Engineer: An aspartate on a loop marks the site this nanobody is designed against, on an SMI1/KNR4 family protein.

The target is: MTDANHADADDLLRLTALCPPPMESGKSRSDPSEQTVRNIPGSHHNLVRTYGTGCFDEFLWIFATGADNVNLDIDAATSTTQSTLGLKDAPTLREALSRHHTTPEDLIQWGVTDNGDSLLWIPDGDPAGWPTAVIQAGQLDFAISPRSSTGVVLDLLTGALRLRFFPDDFPSSHPEFSPNPYT

The starting nanobody is: EVQLVESGGGLVQPGGSLRLSCAASGFSMALASIAWFRQAPGKEREGVSGINNGDGKTYYADSVKGRFTISSDNAKNTVYLQMNSLRPEDTAVYYCARPSPANRDYYSAEDMKYWGKGTLVTVSS

A model of the two together, with the target as the first chain:
């Protein structure tokens, strides 16, 4: 628990060095709802507080609890995706998740790629230790990382995590974060 | 690879009906906005209708309101455009398109990231 929190804080520091957050214009990135509705990793609240909702390299979108844009809201996205995954026969995914005492219907979505691949926590045990499933759009392939959202983003942007179903031009050589321009 | 494949186009008499399908692969429609555009000969591509599957909101161009209905079937990963009371001026190649996942607006072709190859609709006696 304590080691996971220090690793997550280190990951955020490394991420901000690699891909600086947006320049502030007197604004604060607080998320007052972060503790009230859904129990998610505290590291994700810190990620959203630092960057806001938006995307890395115009490709990897980050969700938040209570987002004004419903397309970037963790709860709305999770509800829809759990329903969709529950309708699919996915024995290989179900077997992999069973090792984490979890089913596809339990996954909690924290992000999406521009191609529609989903990034979801596997809610096994303490939220601070939740790993991430990355599920290809159409559910033909998936990967499981032991890291939470910040660590997965860092690994994707540094190339430490390479997924064969992501495009060859992601990540860029100079990763950029773009705040969500949509309301 | 993200792909959008339109089908259902054809020749129909004025006043007739057609149903277009846009089948998606390489992404889930569950949270996607999908829009239909059309391009008549010699004209610019114009927006026809769109749906945001995240909140269920729909859009229709004024020229098609009351005649066209957009819907989706997320289990089949498909969006439909039901076209009723067709007129000769509806003759066009119809395209489905998808913007960025976060974009709630689907009115302008410049906002679209992925396009299908199109399906021809001809309304003629």

How do they meet?

Analyst: The structures and binding effects here are all predictions, with no measurement behind them. Numbering is sequential along each chain, not by antibody convention. That aspartate, target D114, contacts R98, P101 and K113 of the binder's CDR3, a loop that also reaches target W61, N69, L72, Y182 and T183.

Engineer: Binder L31 rests on target T80, and S100 on target Y182. What does L31V/S100V do?

Analyst: The mutant is predicted to bind more weakly, so the start remains the running best. No reliable pose emerges, and neither swap can be blamed alone.

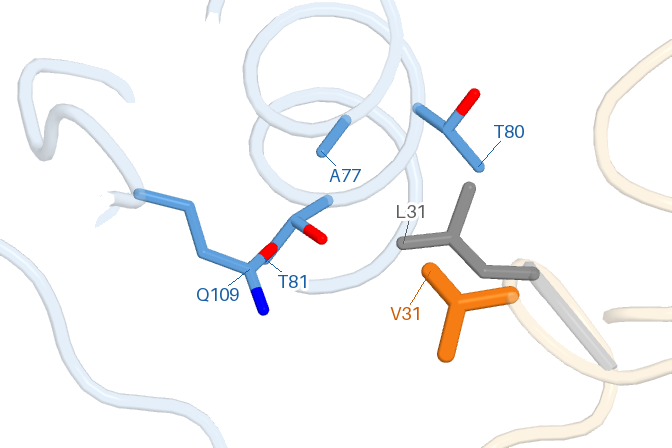
L31V laid onto the earlier pose, with the old side chain gray, the new one orange and target A77, T80, T81 and Q109 blue. Only one of the repeated predictions is pictured each time, with dashes for its possible hydrogen bonds; the discussion ignores those that don't recur across predictions.

Engineer: And N103S, where the CDR3 asparagine leans on target Y182?

Analyst: It is predicted to be harmless, but is not kept. Serine holds that contact and adds a backbone hydrogen bond to target N71, so a smaller polar residue seems sufficient.

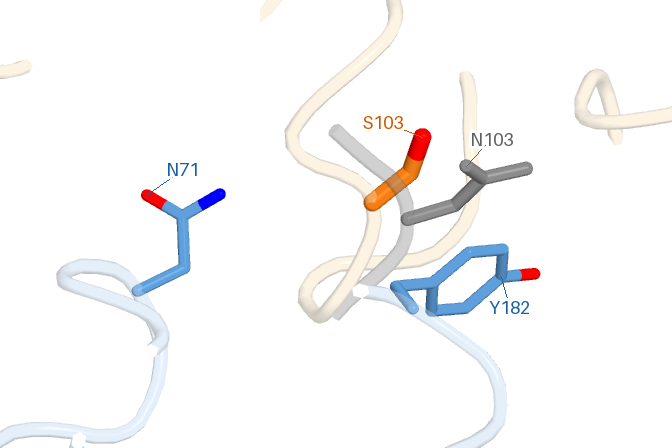
N103S beside target N71 and Y182.

Engineer: In CDR1, F27 grazes target N115 and A137, while G54 in CDR2 has no steady partner. What about F27H/G54I?

Analyst: The modelled interface improves, and both swaps enter the running best. H27 brushes target G116 and A137, I54 settles against target V70, N71 and A76, and binder N52 gains a hydrogen bond to N71. Isoleucine's added packing is a plausible cause, though the swaps' effects cannot be separated.

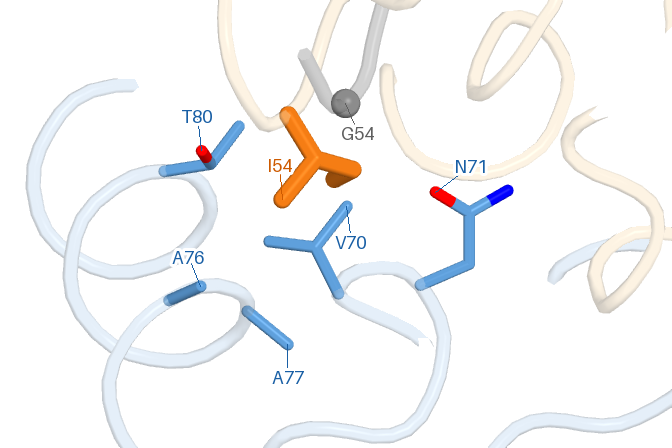
G54I among target V70, N71, A76, A77 and T80.

Engineer: S28 in CDR1 makes no lasting contact. How does S28E fare?

Analyst: It is predicted to bind more tightly and is carried forward. Glutamate only skims target G116, A137 and G138, which does not really explain the gain.

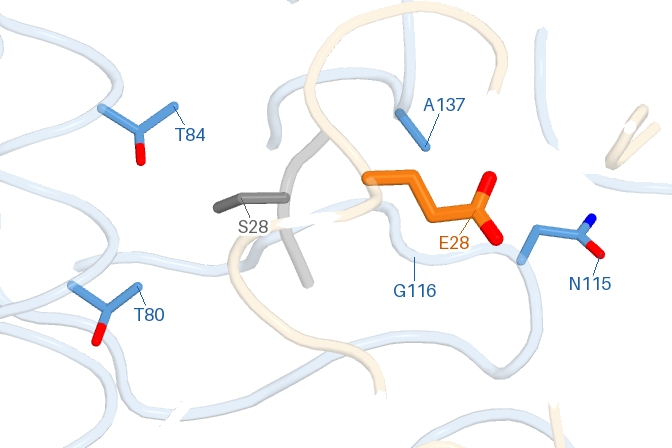
S28E near target N115, G116 and A137.

Engineer: Binder A102 nestles against target W61, L72 and Y182, its backbone hydrogen-bonded to N69. What happens with A102V?

Analyst: The modelled interface deteriorates sharply. Valine keeps those contacts, but binder I54 loses target V70, and binder R104 loses its hydrogen bond to target T183. The pocket probably fits a methyl group so closely that extra bulk displaces other parts of the binder.

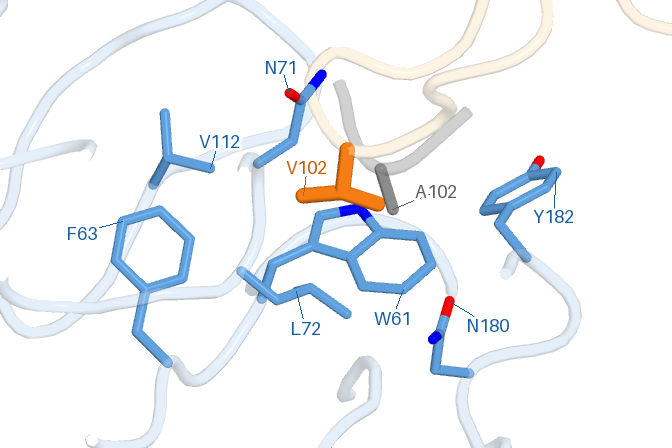
A102V with target W61, L72 and Y182.

Engineer: Its neighbour P101 lies on target V112 and D114, with a backbone hydrogen bond to N71. What about P101I?

Analyst: This mutant is predicted to bind much more tightly and becomes the running best. Isoleucine retains those contacts, reaches target W61 and hydrogen-bonds through its backbone to D114. Binder R98 gains a salt bridge to D114, and binder E28 engages target N115 and G116, although I54 and R104 shed some packing. Proline lacks a backbone NH, so the gain may come from supplying that donor along with more hydrophobic surface.

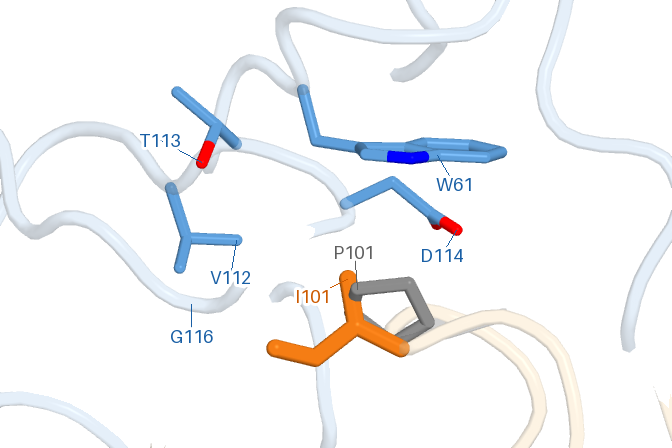
P101I against target W61, V112 and D114.

Engineer: Binder R98 now has both that salt bridge and a hydrogen bond to the D114 backbone. And R98Y?

Analyst: It is predicted to be very damaging. Tyrosine preserves the hydrogen bond, and binder Y114 gains one to target N115, but the salt bridge disappears. The aspartate apparently needs a positive partner here.

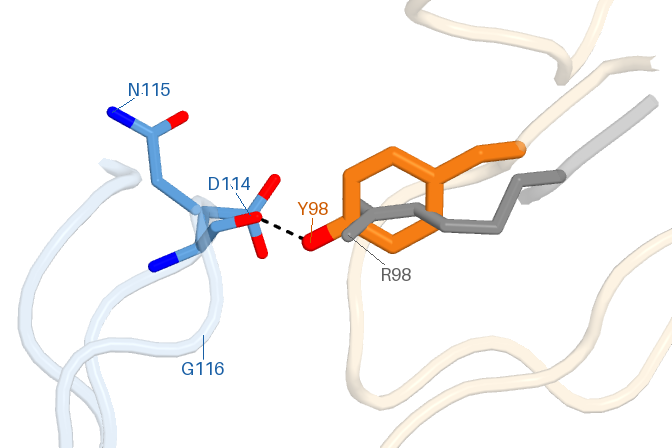
R98Y beside target D114, N115 and G116.

Engineer: Binder I54 touches target N71 and A76, and its backbone hydrogen-bonds to T80. What does I54V do?

Analyst: It is predicted to be tolerated, without gain, so isoleucine stays. Valine keeps these contacts and adds target V70, while binder L31 meets target V112. Either compact, branched side chain seems to fit.

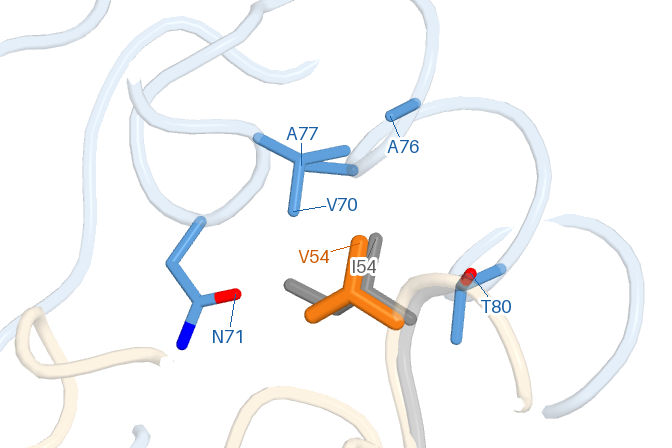
I54V among target V70, N71, A76 and T80.

Engineer: R104 in CDR3 hydrogen-bonds to the backbones of target D68 and T183, and lies along V70 and T183. How about R104T?

Analyst: It is about level by the score, and arginine stays. Threonine trades all of that for contact with target N71, suggesting that those hydrogen bonds bring little net benefit.

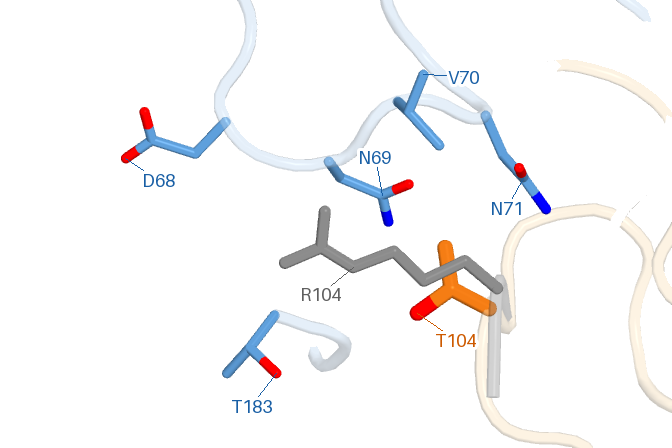
R104T with target D68, V70, N71 and T183.

Engineer: Back at binder I54, against target N71, A76 and T80, what does I54F give?

Analyst: A mutant far inferior by the score. Phenylalanine finds no stable contact, binder E28 loses target N115 and G116, and binder A30 loses target T84. New contacts from binder K113 and Y114 do not compensate. The ring is probably too large and shifts the binder.

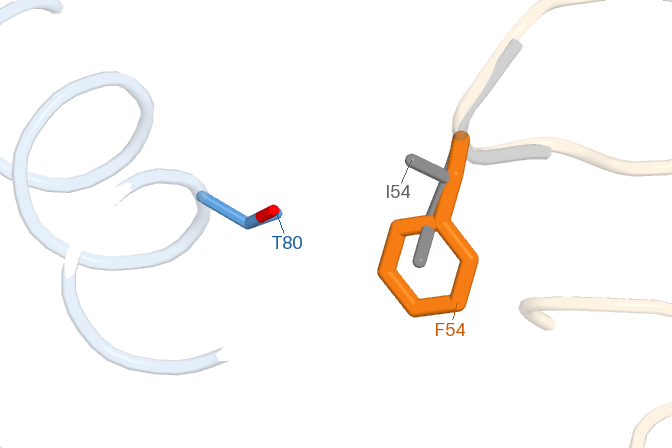
I54F near target T80, with the old binder laid onto the new pose.

Engineer: L31 in CDR1 now only brushes the target, including T80, Q109 and V112. What about L31A?

Analyst: It is predicted to be harmless, though not adopted. Alanine grazes target N71 and V112. Binder I54 gains packing against target V70 and T80, while binder V2 loses target N115. Leucine's bulk appears dispensable.

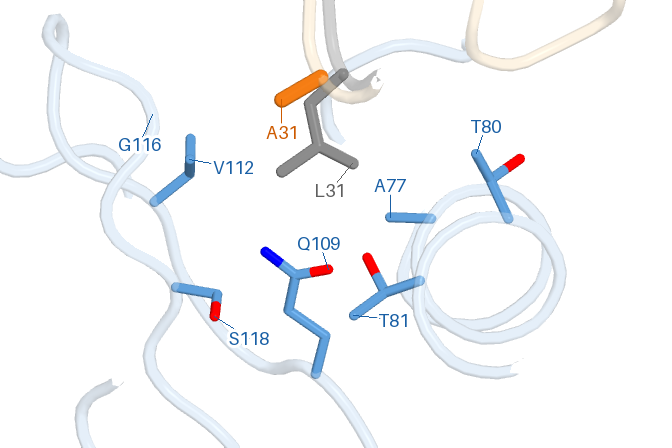
L31A facing target T80, Q109 and V112.

Engineer: Binder S100 hydrogen-bonds to target D114 and touches Y182, while I54 still sits on target N71 and A76. How does I54M/S100L fare?

Analyst: It is predicted to bind far more weakly, with no dependable pose. Leucine lacks serine's hydroxyl and methionine reaches farther than isoleucine, so either or both could be responsible.

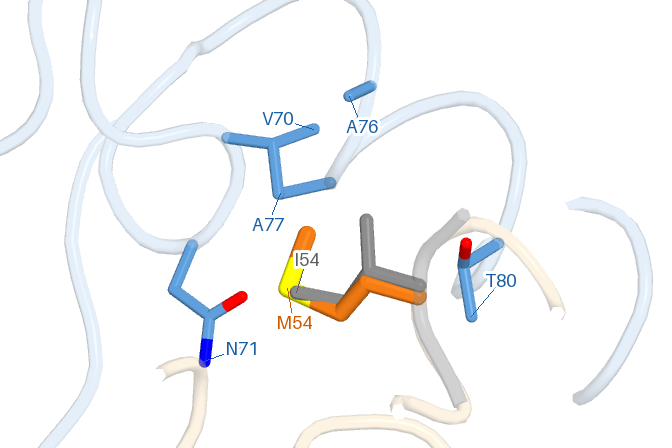
I54M laid onto the earlier pose, by target V70, N71 and A76.

Engineer: And I54Y/A102K, changing that same isoleucine and the alanine against target W61, L72 and Y182?

Analyst: The pair is predicted to be very harmful, and the binder's placement is uncertain. A large ring at 54 and a long, charged chain in a hydrophobic pocket are both plausible causes, but this mutant cannot distinguish them.

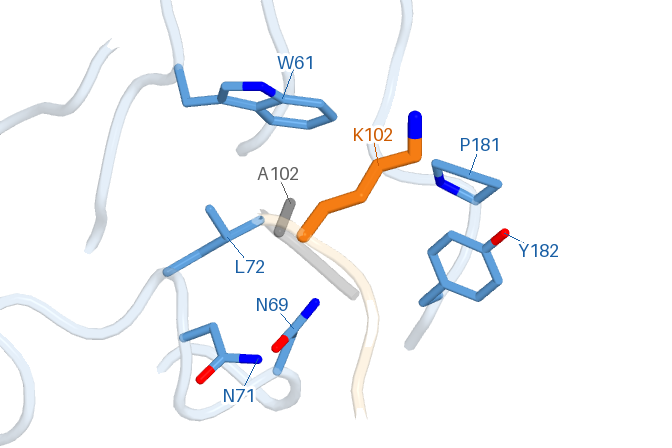
A102K with target W61, L72 and Y182.

Engineer: K113 in CDR3 forms a salt bridge with target D114. What does K113R change?

Analyst: Predicted binding is about the same, so lysine stays. Arginine keeps the bridge, though binder A30 loses target T84. Either positive side chain seems to serve.

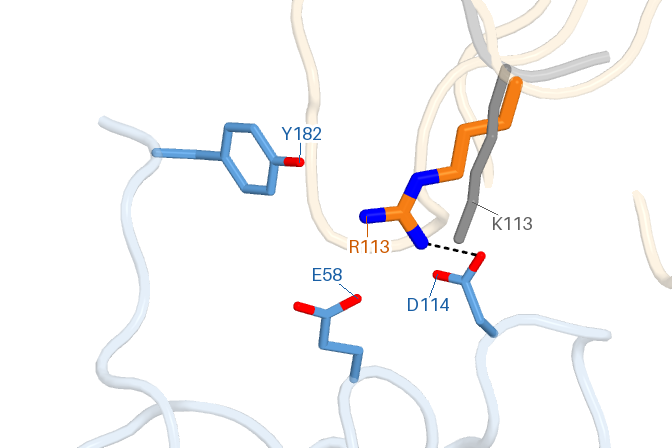
K113R near target E58, D114 and Y182.

Engineer: Binder H27 now hydrogen-bonds to the backbone of target N115. What about H27T?

Analyst: It is predicted to be advantageous and joins the running best. Threonine keeps that bond, while binder E28 loses its own backbone bond to N115. A smaller polar residue may sit more easily here, but the contacts leave the gain unexplained.

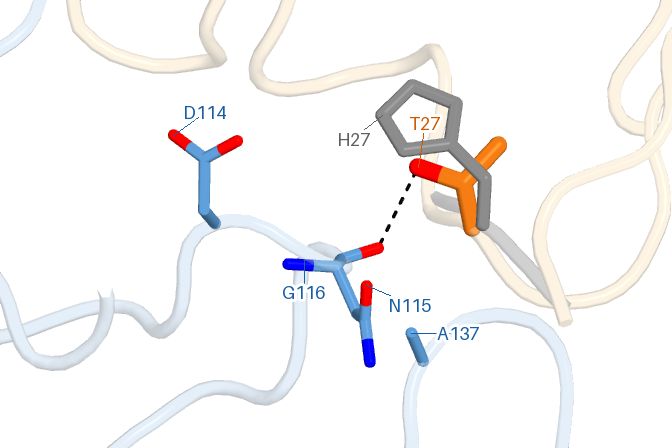
H27T beside target D114, N115, G116 and A137.

Engineer: Binder N103 still leans on target Y182. How does N103L do?

Analyst: The modelled interface deteriorates greatly. Leucine touches Y182 and gains a backbone bond to target N71, as serine does, yet binder A30 and A75 lose target T84 and L87, and I54 loses its bond to target T80. A bulky nonpolar residue here may tilt the binder away from that helix.

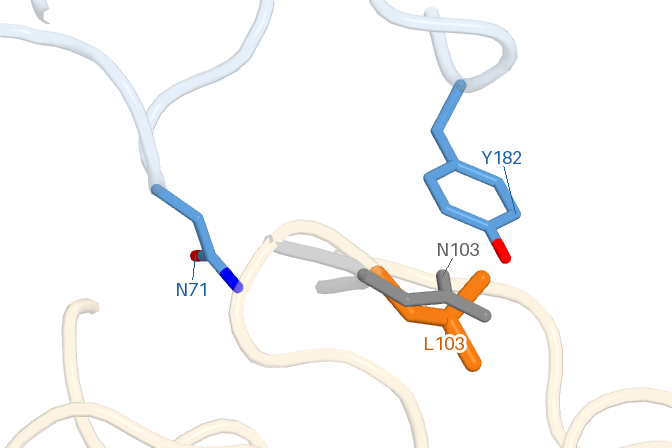
N103L beside target N71 and Y182.

Engineer: The binder's Y114 lightly touches target D114 and N115. And Y114F?

Analyst: It is predicted to be tolerated, with no advantage, so tyrosine stays. Phenylalanine makes no persistent contact, suggesting that the hydroxyl contributes little.

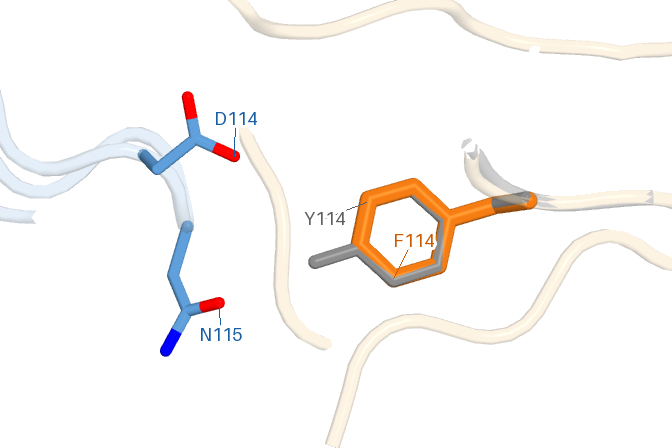
Binder Y114F near target D114 and N115.

Engineer: Which design is best overall?

Analyst: The one carrying F27T/S28E/G54I/P101I, which has a confidently modelled interface and is predicted to bind far more tightly than the start.

Its sequence is: EVQLVESGGGLVQPGGSLRLSCAASGTEMALASIAWFRQAPGKEREGVSGINNIDGKTYYADSVKGRFTISSDNAKNTVYLQMNSLRPEDTAVYYCARPSIANRDYYSAEDMKYWGKGTLVTVSS

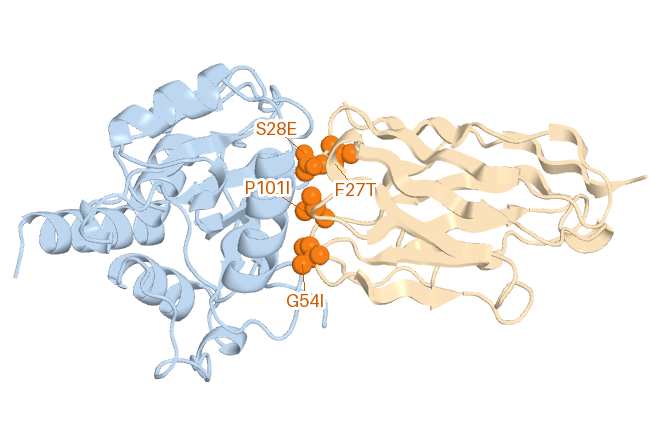
The final complex, with the target pale blue, the binder pale orange and side chains that differ from the start as orange spheres.

Engineer: So what does this target want from a binder?

Analyst: The predictions favor a CDR3 built around target D114, with arginine at 98, a positive charge at 113, and hydrogen bonds from S100 and the backbone of I101. They favor isoleucine over proline against target V112, and a small alanine at 102 against target W61, L72 and Y182.

Elsewhere on the binder, they favor isoleucine or valine at 54, threonine at 27 by target N115, and glutamate at 28, which forms a salt bridge with target K88 in the final model. Binder positions 31, 104 and 114 each accept a smaller residue. They argue against extra bulk at 102, an aromatic ring at 54, leucine in place of a small polar residue at 103, and giving up the charge at 98.